The target was bacterial acireductone dioxygenase.

Target sequence: MAELTPLWTLNPTRDPKRIAAFLAERDIAYERWDLPEKVVQIASKSRLSDDEKTEVLDTFRAHLDRLAQDAGYVDADLIAIRSDFDGIDEALAKFDKVHYHDDDEVRAIVGGQGIFGFIADDGRQFLLRVEAGDYISVPKGMWHWFYCDDEKNITAIRLFRDTSGWVPHYRSTERGVPAS

Starting minibinder sequence: SKKRLYMIVDYLRLQIYIIFRNESKDDPDYQRLVSLANEMDEAIEEGDEEGVKRLAKELRRLIKEKRREIRSQ

Predicted complex (target, then binder):
């Protein structure tokens, strides 16, 4: 279950109704997806074959078809972050900078965990720890960053309308740091 | 603007959150830092610009000092 931490209170919550309401007020779509045991097993592997990635995507075909119809997310792939990947710290550093995109950033977590940070329109910042079973859609134009804990272990389905909209527009070189 | 000042204080709270992620919230250093961040919010709400600057400077100093202390352990 996700964990929401408004930084102005430093009081986390794991209550899914409170999390969903908080995020909806800020135009962040959030869902819980049921993960079949076969997906949990595949997503826990250190390396996934192309066939295993396809099997995970096929498992969620009903979700993917709904999102394509309702939100235009017509394409999907599966990514994994592991602590022993070549160049992983450099790749993670790109996500850990405050940025926004010209299209929605859409992720369904099928394994591991990670942390999103957000800057709301009023300047207040909050963290959302996501884990296996969490779906999130970060709307275009929203300032955010993403980082991993020390495990550096997350497996996610990415959903797209158009990959050209994922070009990041950076505000800062550090997480949560305001532009001067 | 209040927006910019809230971004700053919540950034400082992020640093507190990271530093104390494996510590008890009953830690006196944690309590002190959280109290100062709450005072900074009050100064922002009141439009007390000199108070905001003073509290931000003190918070940055104490956060840096605590970070050094943890790294040396």
């Amino acid at each position: 279950m996700a964990e929401l931490t408004p930084l102005w209170t430093l009081n986390p919550t794991r209550d899914p109704k409170r999390i969903a309401a908080f995020l909806a007020e800020r135009d962040i779509a959030y869902e819980r997806w049921d993960l079949p045991e076969k997906v949990v097993q595949i997503a826990s592997k250190s390396r996934l074959s192309d066939d295993e990635k396809t099997e995970v995507l096929d498992t969620f075909r009903a979700h993917l078809d709904r999102l394509a119809q309702d939100a235009g997310y017509v394409d999907a792939d599966l990514i994994a972050i592991r602590s022993d990947f070549d160049g992983i710290d450099e790749a993670l550093a790109k996500f850990d900078k405050v940025h926004y995109h010209d299209d929605d950033e859409v992720r369904a977590i099928v394994g591991g965990q990670g942390i999103f940070g957000f800057i709301a329109d009023d300047g207040r910042q909050f963290l959302l720890r996501v884990e296996a079973g969490d779906y999130i859609s970060v709307p275009k134009g929203m300032w955010h960053w993403f980082y991993c804990d020390d495990e550096k272990n997350i497996t996610a389905i990415r959903l797209f309308r158009d990959t050209s909209g994922w070009v990041p527009h950076y505000r800062s070189t550090e997480r949560g740091v305001p532009a001067s | 603007s209040k927006k910019r000042l809230y971004m700053i204080v919540d950034y400082l709270r992020l640093q507190i959150y990271i530093i104390f992620r494996n510590e008890s919230k009953d830690d006196p250093d944690y309590q002190r830092l959280v109290s100062l961040a709450n005072e900074m919010d009050e100064a922002i709400e009141e439009g007390d610009e000199e108070g905001v600057k003073r509290l931000a400077k003190e918070l940055r100093r104490l956060i840096k000092e605590k970070r050094r202390e943890i790294r040396s352990q």

All structures and binding outcomes described here were computed rather than measured.

## Round 1: D10L + K25N

Binder Asp10 formed a salt bridge with target Arg124 and a hydrogen bond to the Gln125 backbone, while binder Lys25 bonded to the backbone of target Leu10. Predicted affinity was far lower than for the starting sequence, which remained the working design. No reliable pose emerged. Leucine cannot make aspartate's polar contacts, a plausible cause, although the two mutations were not separated.

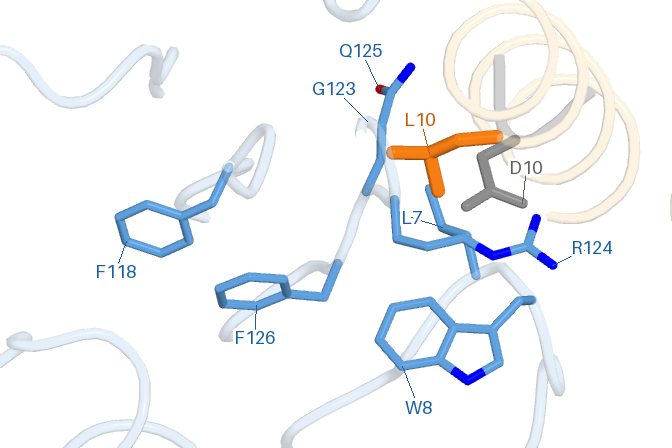
D10L overlaid on the earlier pose near target Arg124 and Gln125, with the old side chain gray, the new one orange and target residues blue. These views use one predicted model apiece and draw its polar contacts as dashes; the discussion ignores those that don't recur across predictions.

## Round 2: Y30F + D41E

In the binder's second helix, Tyr30 grazed target Leu10 and Asp41 paired with target Arg124. The modelled interaction got weaker. Glu41 kept the salt bridge, but Phe30 made no lasting contact, and binder Met7 lost its backbone hydrogen bond with target Gly123, suggesting a shift in how the first helix sat.

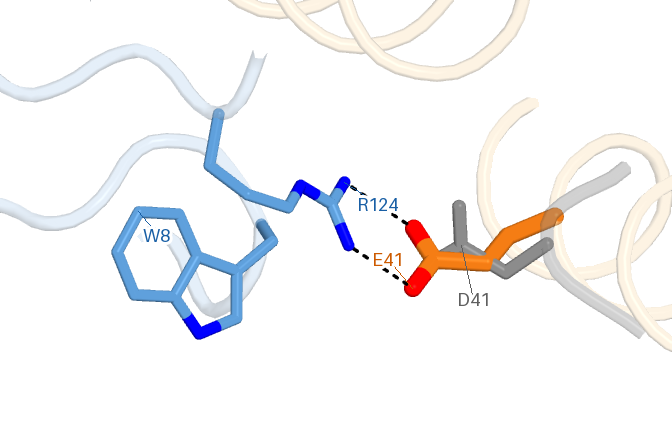
D41E beside target Trp8 and Arg124.

## Round 3: K3N + Y11V + Y17Q + D41Q

Binder Lys3, Tyr11 and Asp41 made polar contacts with target Asp121, Glu174 and Arg124, respectively, and binder Tyr17 lay against target Thr5, Leu10 and Leu127. The calculation strongly disfavored the variant and could not place it reliably. Removing two aromatic rings and two charges together probably stripped away too much of the interface.

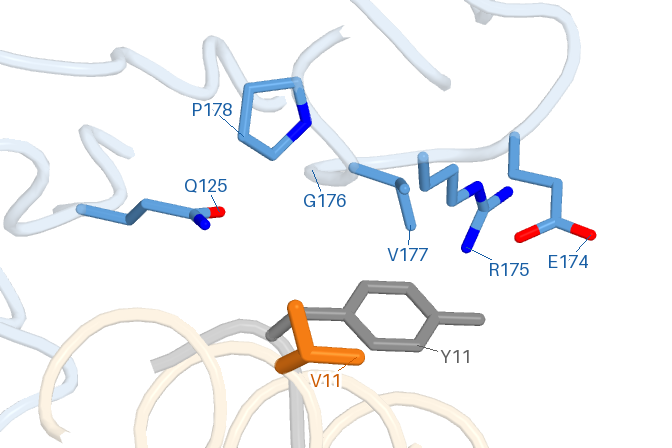
Y11V near target Gln125 and the Glu174 to Pro178 loop.

## Round 4: D10E + R13Y + I18F + K25R

Binder Asp10 and Arg13 both touched target Leu7 and Trp8, while binder Ile18 and Lys25 met target Arg175 and Leu10, respectively. The predicted loss was large. The binding geometry became uncertain, so crowding by the longer acid and the new rings was only a possible explanation.

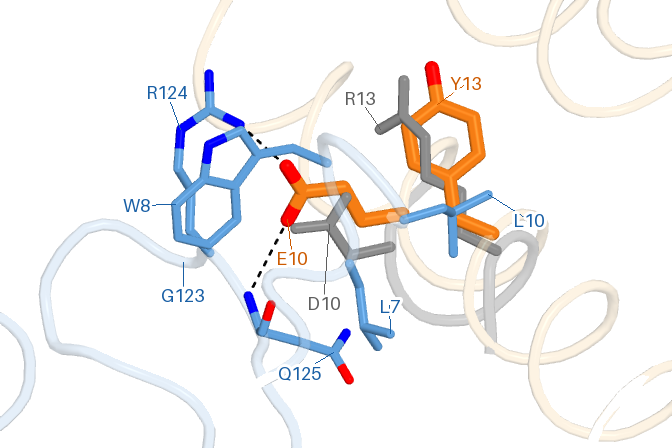
D10E + R13Y with target Leu7, Trp8 and Arg124.

## Round 5: R4F + Y6R

Early in the binder's first helix, Arg4 bonded to the backbone of target Ala179, and Tyr6 rested on target Arg124. Predicted affinity was essentially unchanged, and neither mutation was kept. Phe4 found no stable partner, while Arg6 bonded to the backbone of target Asp122 but approached the positive Arg124. Gains and costs may have cancelled.

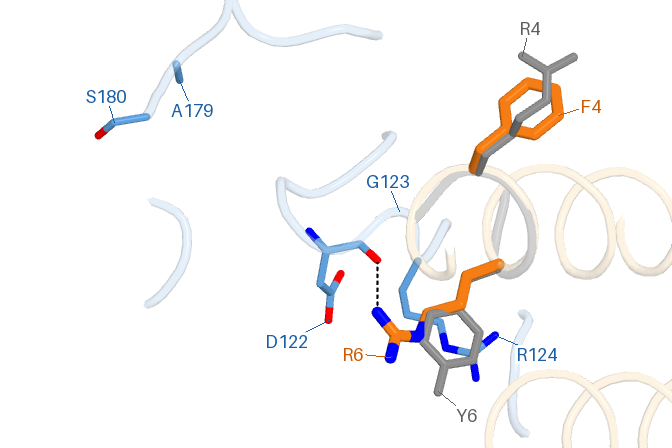
R4F + Y6R with target Asp122, Arg124 and Ala179.

## Round 6: R4P + R13K

Binder Arg4 held the backbone of target Ala179, and binder Arg13 covered target Leu7, Trp8 and Leu10. The predicted effect was negative. Lys13 retained that packing and bonded to the Trp8 backbone, but binder positions 4 and 25 lost their hydrogen bonds to the target. Proline may also have disturbed the first helix.

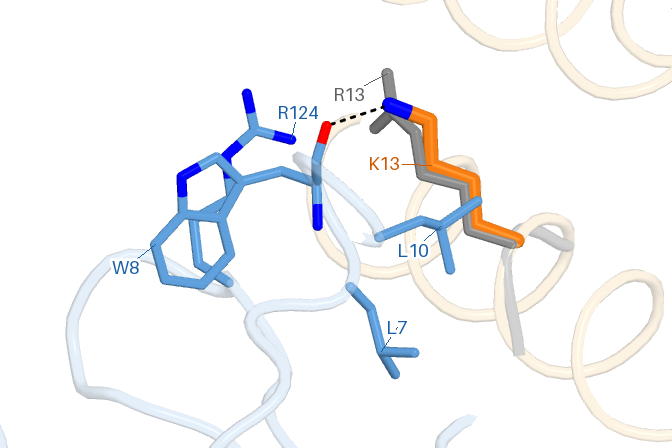
R13K against target Leu7, Trp8 and Leu10.

## Round 7: R4F + D10G

Binder Arg4 reached target Ala179, while binder Asp10 engaged target Leu7, Trp8, Arg124 and Gln125. The modelled interaction became much weaker. Gly10 only brushed the surface, and binder Asp41 also lost its salt bridge to Arg124. Because R4F had been tolerated in round 5, D10G was the likelier cause in this background.

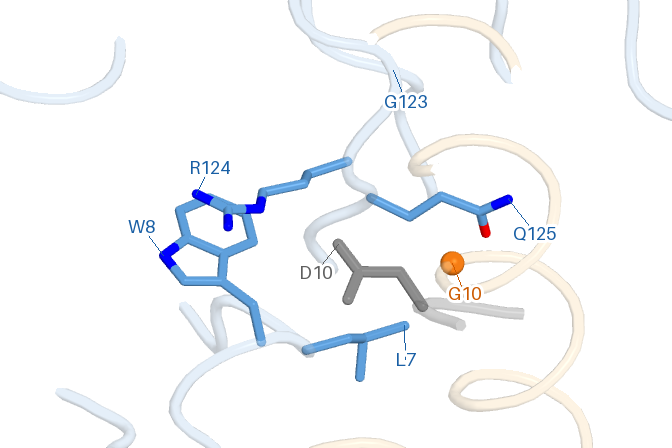
D10G facing target Leu7, Arg124 and Gln125.

## Round 8: M7R + R13I + L14M + I18T

Binder Met7 contacted target Ile119, Gly123 and Pro178, and binder Leu14 sat among target Leu7, Leu127 and Trp145. Binder Arg13 also touched Leu7, and binder Ile18 touched target Arg175. Predicted affinity fell sharply, and no dependable pose remained. Several packing contacts were altered at once, so no single mutation could be blamed.

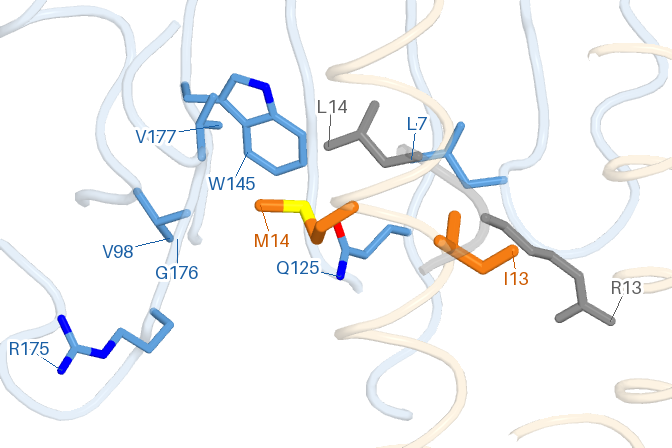
R13I + L14M near target Leu7, Trp145 and Arg175.

## Round 9: Y6R + M7E

Binder Tyr6 leaned on target Arg124, and binder Met7 used its backbone to bond with target Gly123 and Gln125. The result was a predicted gain, and the variant became the working design. Glu7 preserved those bonds and added a salt bridge to target Arg171, while Arg6 bonded to the backbone of target Asp122. Since Y6R had brought no gain alongside R4F, the new charge pair was the more likely contributor.

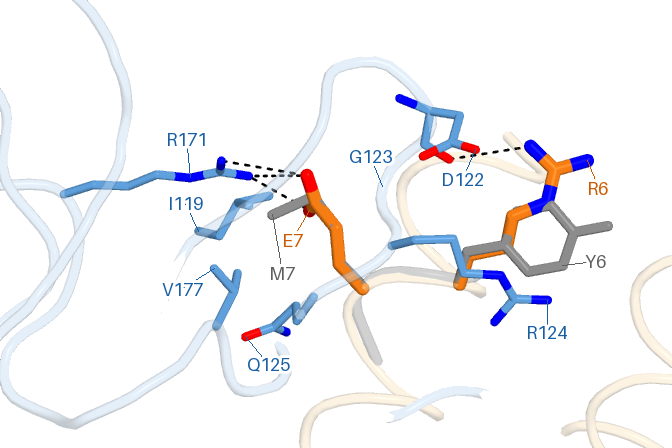
Y6R + M7E with target Asp122, Gly123 and Arg171.

## Round 10: R6Y + R60K

Binder Arg6 bonded to target Asp122, whereas Arg60, in the binder's third helix, had no regular partner. The calculation was indifferent, leaving the working design in place. Tyr6 returned to target Arg124, and Lys60 skimmed target Ala179. This supported the inference that Glu7 accounted for most of the previous gain.

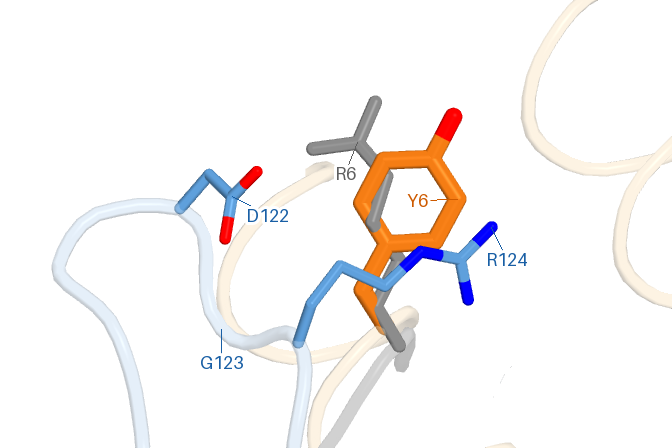
R6Y beside target Asp122, Gly123 and Arg124.

## Round 11: D10Q + R13V

Binder Asp10 paired with target Arg124, and binder Arg13 spanned target Leu7, Trp8 and Leu10. Predicted affinity was lower. Gln10 kept the packing and the bond to target Gln125 but lacked the salt bridge, and Val13 reached only Leu10. Binder Arg6 and Glu7 also lost bonds to the target backbone, so removing the charge pair may have loosened neighboring contacts.

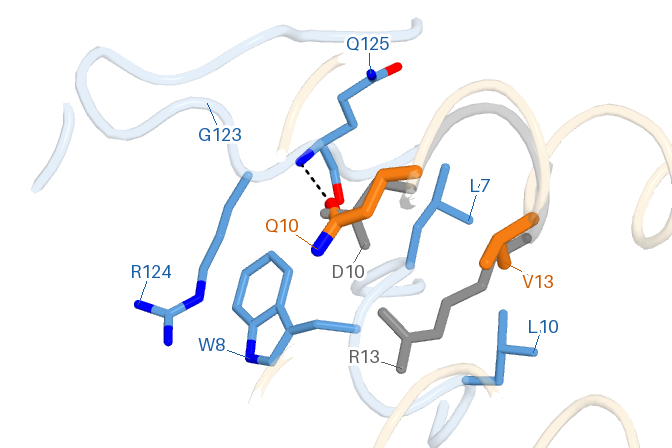
D10Q + R13V near target Leu10, Arg124 and Gln125.

## Round 12: E7D + D10L

Binder Glu7 and Asp10 formed salt bridges with target Arg171 and Arg124, respectively. The predicted effect was strongly negative, with no trustworthy placement of the binder. This echoed round 1, which also contained D10L, although the shorter Asp7 may additionally have fallen short of Arg171.

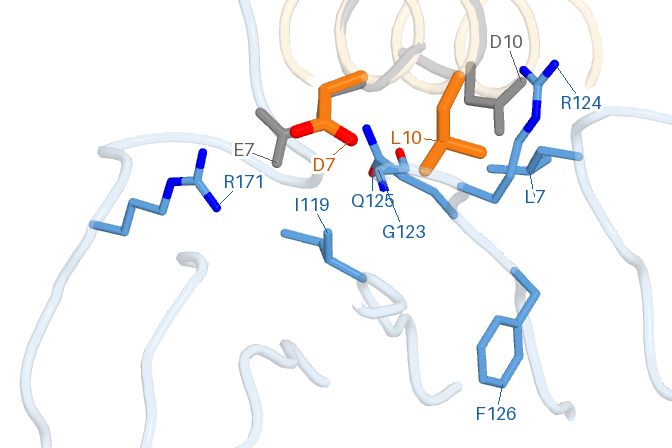
E7D + D10L overlaid on the earlier pose, with target Arg124 and Arg171.

## Round 13: R13G + I18L + N22K + N38Q

Binder Arg13 lay across target Leu7, Trp8 and Leu10, close to the like-charged Arg124. Binder Ile18 and Asn22 lacked stable contacts, and binder Asn38 grazed Trp8. The modelled interaction got stronger, and all four mutations entered the working design.

Lys22, in a binder loop, formed a salt bridge with target Asp150, and Gln38 bonded to the backbone of target Thr9. Gly13 and Leu18 made little contact, but binder Ile16 and Val34 now met target Leu10. Removing the bulky arginine may have eased repulsion and allowed closer packing, though no mutation was tested alone.

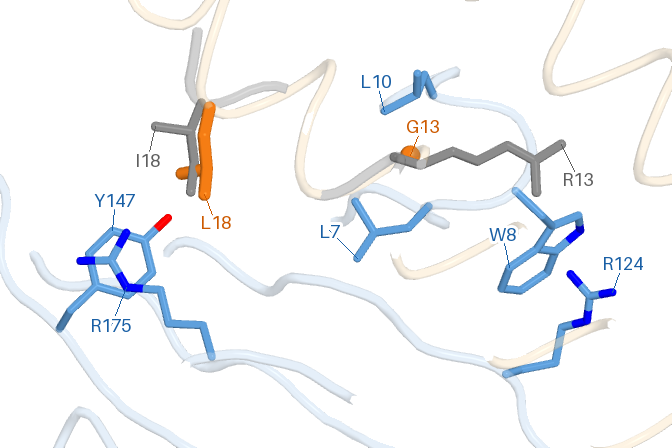
R13G + I18L with target Leu10, Arg124, Tyr147 and Arg175.

## Round 14: V9L + D10G + L14Y + D41S

Binder Asp10 and Asp41 both paired with target Arg124, which binder Val9 hardly reached. Binder Leu14 occupied the target's Leu7, Leu127 and Trp145 patch. Predicted affinity stayed about the same, and the variant was not adopted. Both salt bridges vanished, but Leu9 settled against target Trp8, and Tyr14 reached target Tyr147 and hydrogen-bonded to Trp145. These additions may have offset the lost acids, in contrast to round 7.

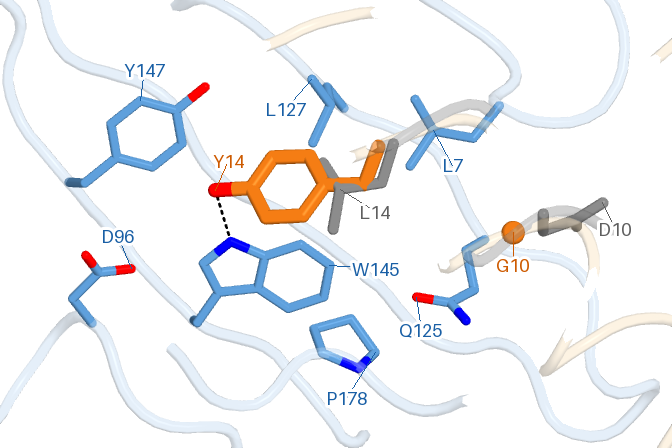
D10G + L14Y with target Gln125, Trp145 and Tyr147.

## Round 15: K3Y + D41Q

Binder Lys3 bonded to the backbone of target Asp121, and binder Asp41 contacted target Trp8 and Arg124. A large predicted loss followed. Tyr3 packed without that bond, Gln41 replaced the salt bridge with a hydrogen bond, and binder Arg6 and Glu7 lost their bonds to target Asp122 and Gly123. The start of the first helix probably sat less securely on this acidic turn.

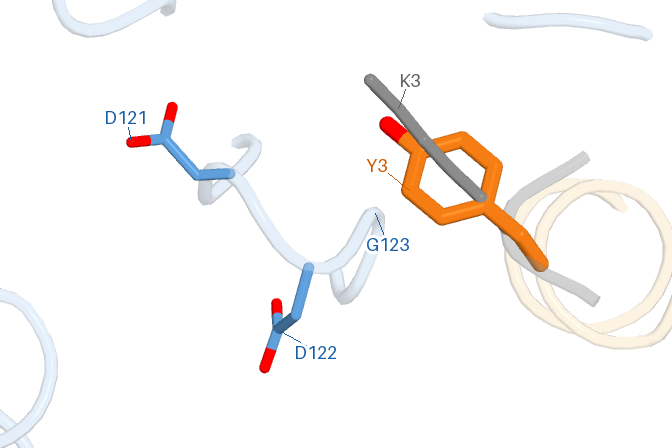
K3Y beside target Asp121, Asp122 and Gly123.

## Round 16: R4I + D41W

Binder Arg4 by now only brushed target Ser180, while binder Asp41 paired with target Arg124. The variant was heavily disfavored by the calculation. Ile4 met target Pro178 and Trp41 lay against target Trp8 and Arg124, but binder Leu14 and Gln38 lost some packing. The added bulk apparently did not make up for the missing charge.

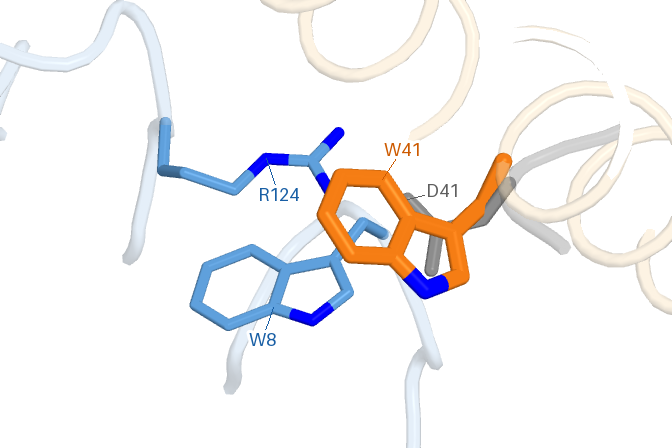
D41W against target Trp8 and Arg124.

## Round 17: D10K + Y11H + L14N + I16Q

Binder Asp10 and Tyr11 made polar contacts with target Arg124 and Glu174, while binder Leu14 and Ile16 covered nonpolar target residues, including Trp145 and Leu10. Predicted affinity was much lower, and no credible pose was found. Lysine probably repelled Arg124, and the two amides would be poor partners for a hydrophobic surface.

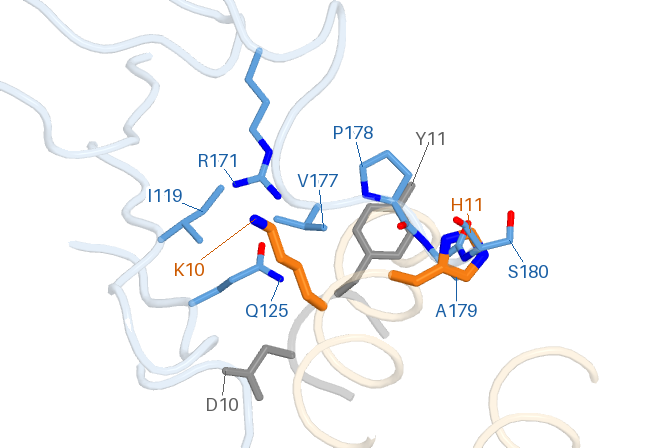
D10K + Y11H overlaid on the earlier pose, near target Gln125, Arg171 and Pro178.

## What the predictions favored

The best design came from round 13 and carried Y6R + M7E + R13G + I18L + N22K + N38Q. Its interface was modelled with confidence, and its predicted affinity was far higher than at the start.

Final sequence: SKKRLREIVDYLGLQIYLIFRKESKDDPDYQRLVSLAQEMDEAIEEGDEEGVKRLAKELRRLIKEKRREIRSQ

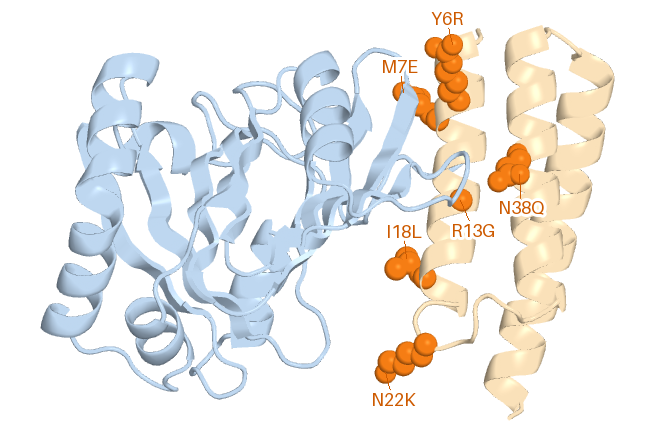
The final complex, with the target pale blue, the binder pale orange and side chains that differ from the start as orange spheres.

The predictions favored acids at binder positions 10 and 41, preferably aspartate, facing target Arg124, which also paired with binder Glu45. Binder Lys3 and Glu7 held the target backbone between Asp121 and Gln125, although the Glu7 salt bridge to target Arg171 was not among the final contacts. Binder position 6 accepted either arginine or tyrosine.

Packing rested on binder Tyr11 along the target's Glu174 to Pro178 loop, binder Tyr17 on target Thr5 and Leu127, and a large, mostly nonpolar side chain at binder position 14 against target Trp145. Binder Gly13, Leu18, Lys22 and Gln38 were favored as a group, extending contact to target Asp150 and Thr9.

The calculations argued against replacing several first-helix packing residues at once, and against variants that lost the backbone bond to target Gly123. Removing the acid at binder position 10 or 41 was tolerated only once, when Leu9 and Tyr14 supplied new contacts.